Designing a minibinder against the bacterial mutator protein MutT4

An exposed β-strand poses a chemical problem for a binder. Its backbone offers hydrogen bonds, but a partner must also accommodate the surrounding side chains. On the bacterial mutator protein MutT4, these included aromatic rings, small hydrocarbon groups and many charges, all to be met by an 89-residue minibinder. Every structure and outcome described here was computed, and none was measured.

Target sequence: MSGTTNTGTEGRGATRRRGSGAGRTRAEVSAGGVVYRRRRGSPEVALAARRTRRGHLVWGLPKGEVEADETPEEAAVREVREETGLLARIVEPLGDIRYVYVWGGVRVRKRVHFFLMRATGGRLADHDEEMEDVRWFPLDRAVRLAAYRGEREVLSRAAERLA

Starting binder sequence: EDLEDYEYVLVFQFSFPNDNTSYIGIIPVPNEEDIEEGKEIMQEIIDEFKEEAGLDEDSEDPDIEIYVSDTDEEDGREALYEYEDLVNN

Modelled complex:
């Protein structure tokens, strides 16, 4: 274990409790993964579909918020299990996406850590209800199918690593 | 905040050749007259990310992709879907 878990303890409880209405003004951290398996030597990856507010179906990587007592790695494993039904082991980092967006007139920063992960078990049928669908795709197809440009770049890195 | 209130979206994206970090900004704006102010905000954010990455003004800038898109067009809708994901997830 790299020992990164001890740097986030000071002030977390008191400051975060006070800022419930100020979530749009704080840094947010999420983690997720490119979960792969091999079928006849070829990599496939799991993508999950969400429905937008306007009813459109978009495919993306499983990810979610890193909780106060988690590392990004632990969150990635948990979020993959919750959103895809898969058990997976982290192979290596794939980097992150650092976003800034504006909401309600306020700048919000969000960092999403991504990991390359090998599927070790579980079933896609066990995904949570938040996801409309979860499927395996050939990796080269997943790179084109993913809705978000940042996640397409992460998938491209996975393709380079698994080549 | 109602996504129907935004007619345009401003996006930037860049990464450094030796870095596995993507830097992305997404700024929806209500209408055409707000685009100039949106671009000013965009430049401020880009400068912040360059400083955060350890670049000063003398450093070689990365290739930065910047666009403004009508939210009714495909590129604009994709950006709004990513924005919605950021806000909600």

In the starting model, the binder's second strand paired with the target backbone at Asp96, Arg98 and Val100. Its first helix presented glutamates to the target's Arg107 and Arg109, while its second lay against the target's Tyr99, Tyr101, Trp103 and Tyr148. Each substitution was made in the reference, meaning the best binder so far, and judged against it.

1. For Y67Q, the model expected binding to hold. Tyr67, in the binder's third strand, had only grazed the target's Arg149, whereas glutamine formed a hydrogen bond to it. Such a bond competes with water, which may explain the lack of benefit. The starting design remained the reference.

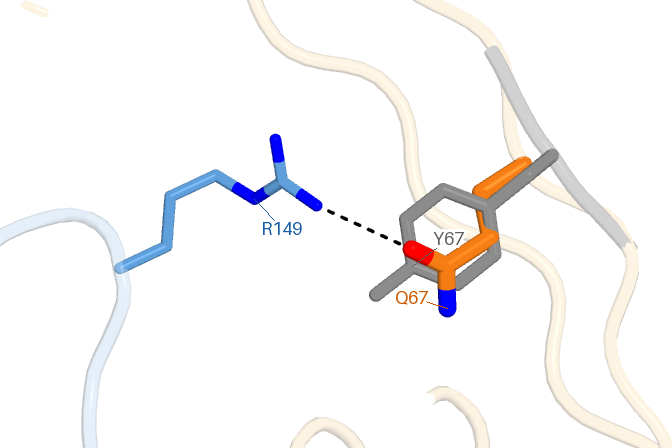
Y67Q beside the target's Arg149, with the old side chain in gray, the new one in orange and the target in blue. In every panel, a dashed line is a polar contact in that particular model; the text goes by what most predictions agree on, which may be fewer bonds.

2. For binding to the target, I26A was predicted to be detrimental. In the binder's pairing strand, alanine kept isoleucine's backbone bonding to the target's Val100, extended it to Val102 and touched Tyr101. Farther away, binder Tyr81 left the target's Thr52 and Val58, and binder Glu82 lost its hydrogen bond to the target's Tyr99. The larger side chain may have supported the binder's own fold, and Ile26 was retained.

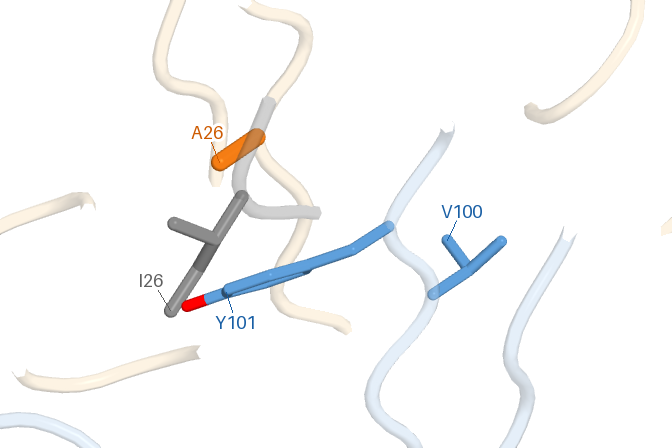
I26A with the target's Val100 and Tyr101.

3. The I27W variant looked, in the prediction, like neither a better nor a worse binder than the reference. Tryptophan at this strand position packed against the target's Val102, which isoleucine had scarcely reached. Salt bridges from binder Glu44 and Glu65 disappeared, perhaps offsetting the added nonpolar contact. The substitution was not kept.

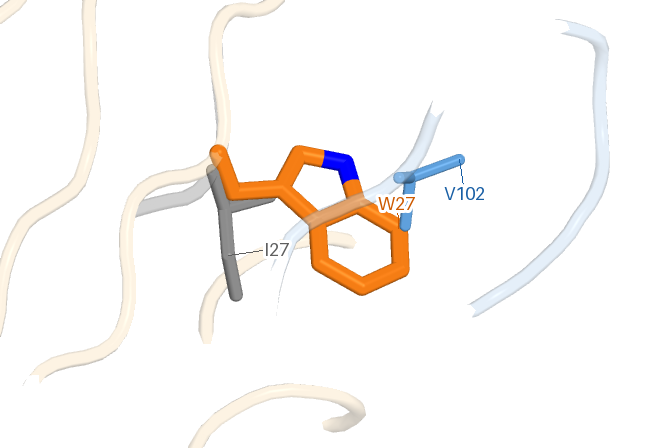
I27W with the target's Val102.

4. For I24R, the model expected no real change in binding. Binder Ile24 had rested on the target's Ile97 and Tyr99. Arginine preserved the strand pairing and the Tyr99 contact but exchanged Ile97 for Arg149, bringing like charges together. Its long hydrocarbon stem may have replaced enough of isoleucine's surface to compensate. The reference stood.

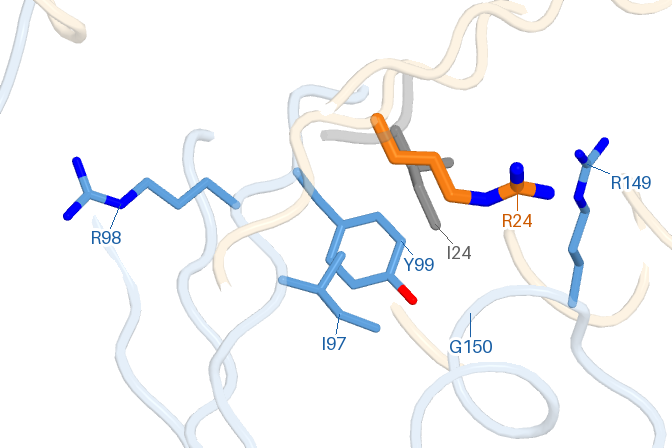
I24R among the target's Ile97, Arg98, Tyr99, Arg149 and Gly150.

5. E65D was predicted to be neutral for binding. Glu65, in the binder's third strand, had formed a salt bridge with the target's Arg149. Aspartate, one methylene shorter, made no lasting contact, suggesting that the bridge contributed little. Glutamate stayed.

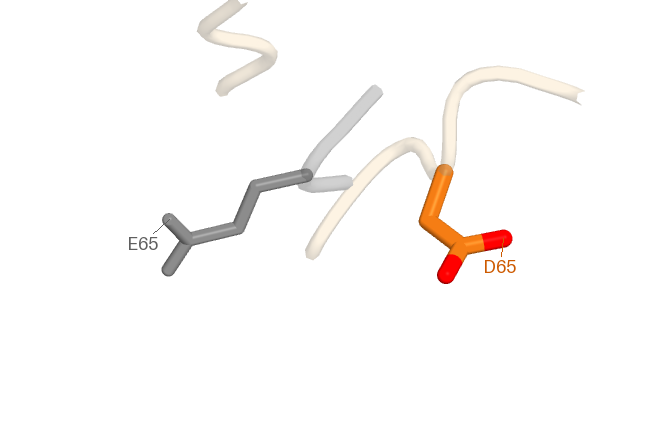
E65D, with the old binder overlaid on the new pose and no target residue near enough to draw.

6. The Q13Y variant looked like a better binder than the reference in the model. Gln13, in the binder's first strand, had hydrogen-bonded to the target's Glu153. Tyrosine instead packed against both Glu153 and Arg149. An aromatic ring can cover the aliphatic stems of charged residues, which probably suited this patch better than a small amide. Binder Phe49 also gained contact with the target's Tyr99, although binder Ser22 lost its contacts with the target's Ile97 and Glu153. This design became the reference.

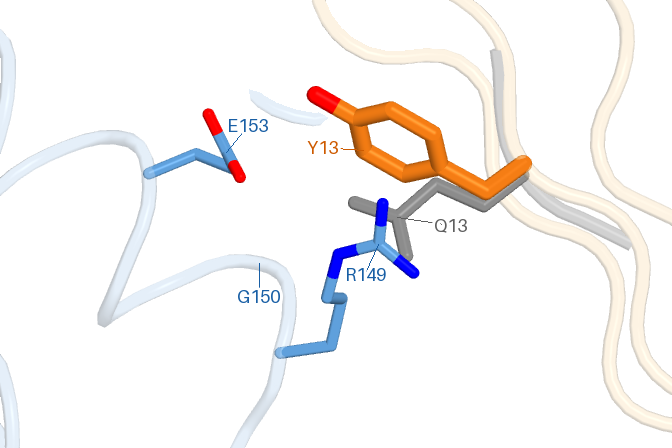
Q13Y with the target's Arg149, Gly150 and Glu153.

7. For Y6F, the model expected binding to stay level. Neither ring made steady contact with the target from this binder loop, so removing the hydroxyl presumably mattered little. A new hydrogen bond from the backbone of binder Tyr81 to the target's Tyr148 brought no evident advantage, and Tyr6 was retained.

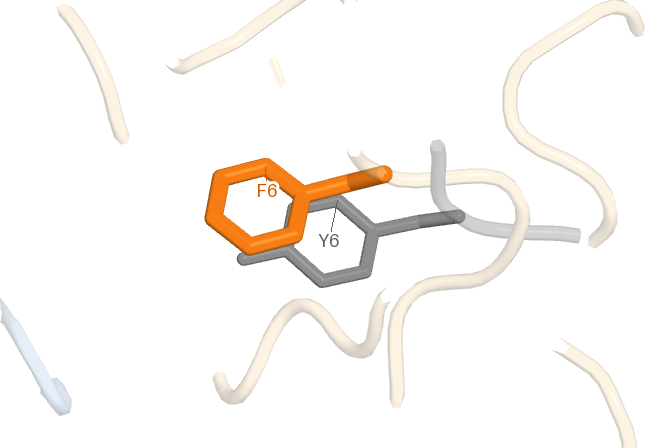
Y6F, with no target residue close enough to show.

8. For binding to the target, V87I was computed to be neutral. Val87, in the binder's second helix, had touched the target's Tyr101 and Trp103. Isoleucine touched only Trp103, so its extra carbon apparently offered no better fit against these rings. Valine stayed.

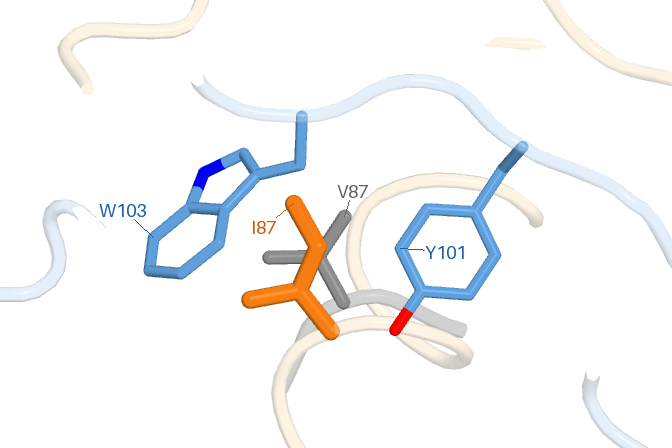
V87I with the target's Tyr101 and Trp103.

9. The I26T variant was predicted to be a far worse binder than the reference. Like alanine, threonine kept the backbone pairing with the target's Val100 and added Val102. Binder Tyr81 again shifted toward the target's Arg54, this time losing Thr52 and His56, and binder Phe49 left the target's Tyr99. Both replacements reduced hydrophobic bulk, and threonine also introduced a hydroxyl. Disturbed packing within the binder was therefore a plausible cause, though the interface contacts could not establish it. Ile26 remained.

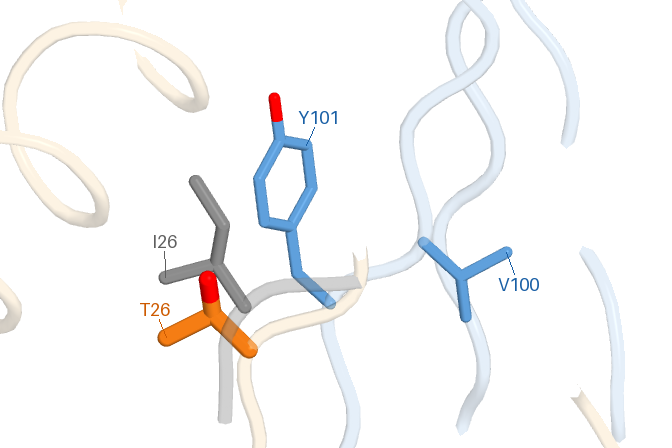
I26T with the target's Val100 and Tyr101.

10. For E48D, the model expected binding to hold. Glu48, in the binder's first helix, had formed salt bridges with the target's Arg107 and Arg109. The shorter aspartate made no steady contact, and the binder shifted on the target. As at position 65, the ion pairs appeared dispensable. The reference was unchanged.

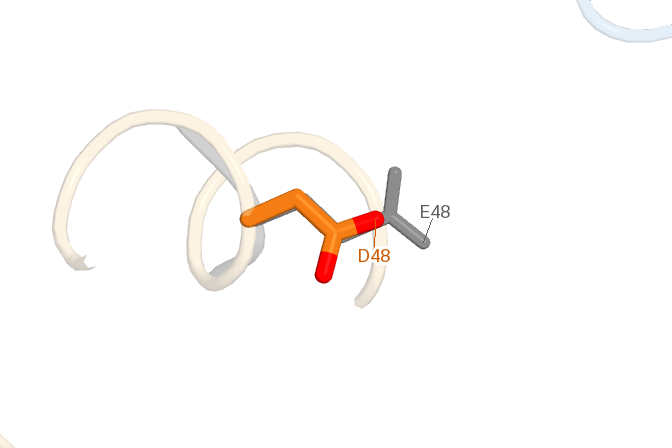
E48D, with the old binder superimposed on the new pose and no target residue within drawing range.

11. For binding to the target, Y83L was predicted to be beneficial. Tyr83, in the binder's second helix, had packed against the target's Tyr101 and Val102 and hydrogen-bonded to the Val102 backbone. Leucine gave up Val102 and lay against Tyr101 and Trp103. Binder Leu3 also reached Trp103, and binder Ile26 now paired with the Val102 backbone. The smaller side chain may have fitted the target's rings better while freeing that backbone for strand pairing, here with Ile26 intact. The Q13Y/Y83L design became the reference.

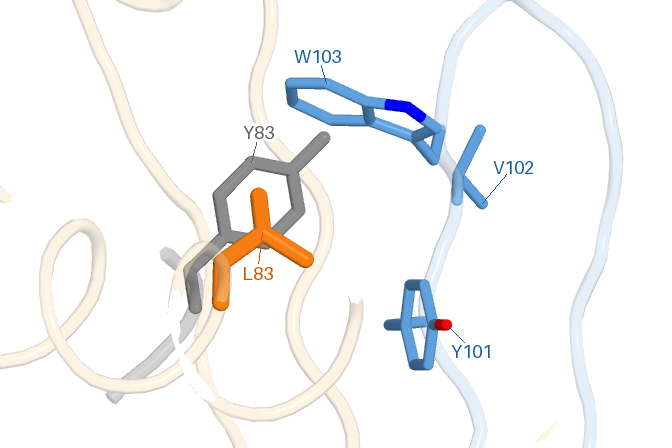
Y83L with the target's Tyr101, Val102 and Trp103.

12. In the model, the L80F variant looked about as good a binder as the reference. Leu80, in the same helix, had no steady target contact, whereas phenylalanine reached the target's Trp103. The pose moved, and binder Leu3 lost Trp103 while binder Tyr13 lost the target's Glu153. The ring seemed to trade one set of contacts for another and was not adopted.

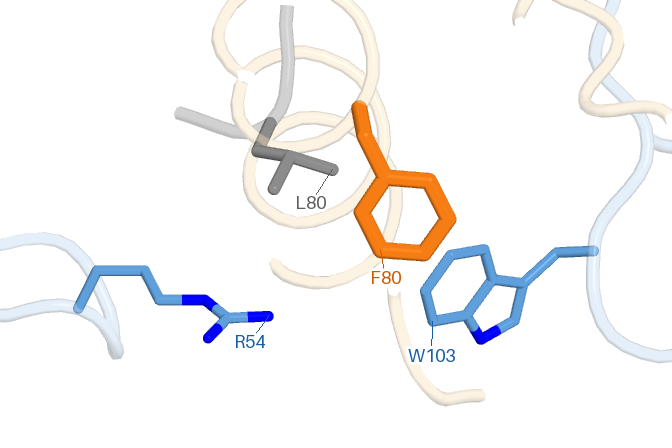
L80F with the target's Arg54 and Trp103.

13. For N20K, the model expected binding neither to rise nor to fall. In the loop before the binder's pairing strand, lysine kept asparagine's backbone pairing with the target's Asp96 and its packing against Arg157. It added contact with the target's Leu94, but hydrogen bonds to Arg157 from this residue and binder Ser22 were lost. These effects may have cancelled, and Asn20 stayed.

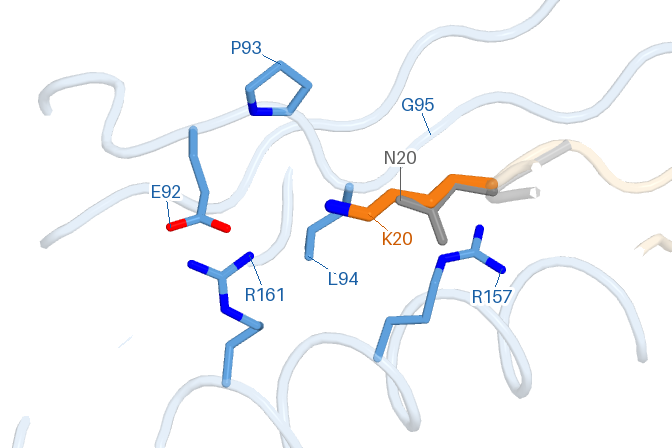
N20K near the target's Leu94, Gly95, Arg157 and Arg161.

14. I24N was predicted to be neutral for binding. Asparagine lost isoleucine's contact with the target's Ile97, kept Tyr99 and the strand pairing, and added a hydrogen bond to the target's Arg98 backbone. Since arginine had also been tolerated, this binder position probably contributed chiefly through its main chain. Isoleucine was retained.

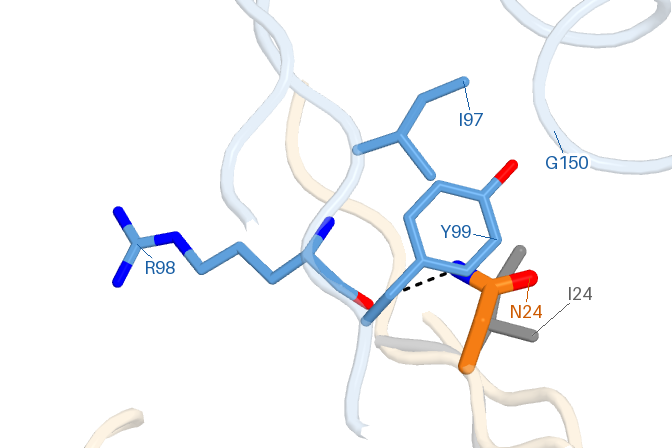
I24N among the target's Ile97, Arg98, Tyr99 and Gly150.

15. The E57P variant looked like neither a better nor a worse binder in the prediction. Neither residue made steady contact with the target, and the binder loop apparently accommodated both the loss of charge and proline's rigidity. The reference stood.

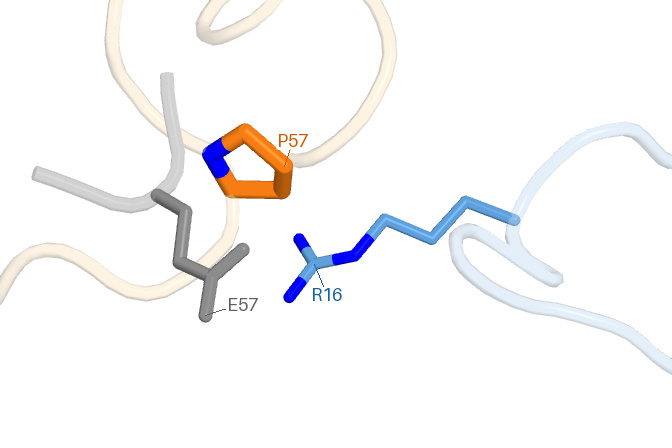
E57P with the target's Arg16, the old binder overlaid on the new pose.

The best design overall was Q13Y/Y83L, which was predicted to bind better than the starting design and had a confidently modelled interface.

Final binder sequence: EDLEDYEYVLVFYFSFPNDNTSYIGIIPVPNEEDIEEGKEIMQEIIDEFKEEAGLDEDSEDPDIEIYVSDTDEEDGREALYELEDLVNN

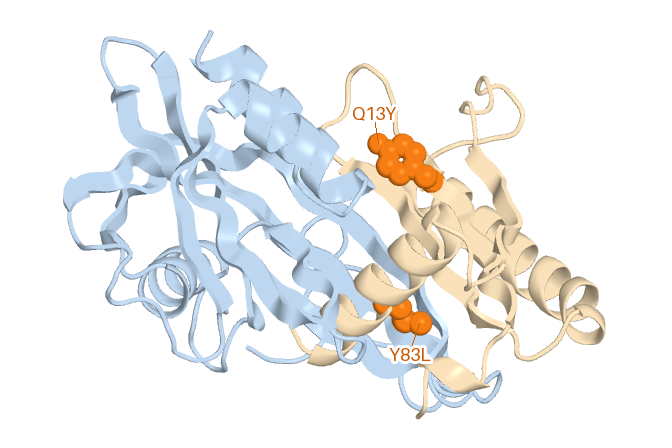
The final complex, with the target in pale blue, the binder in pale orange and the Q13Y and Y83L side chains as orange spheres.

For this target, the predictions favored a binder whose residues 20 to 26 paired with the target backbone from Asp96 to Val102, with isoleucine kept at position 26. They preferred tyrosine at binder position 13, against the target's Arg149 and Glu153, and leucine at position 83, against its Tyr101 and Trp103. The final model also set binder Phe49 against the target's Tyr99 and Val100, Leu86 against its tyrosines, and Asp85 against its Arg50 and Lys63, although these positions were never varied.

Binder position 24 accepted nonpolar, polar and charged side chains, and the salt bridges from positions 48 and 65 could each be spared. Larger side chains at positions 27, 80 and 87 brought no predicted gain. The change to avoid was a smaller or more polar residue at position 26, even when the model showed additional backbone hydrogen bonding.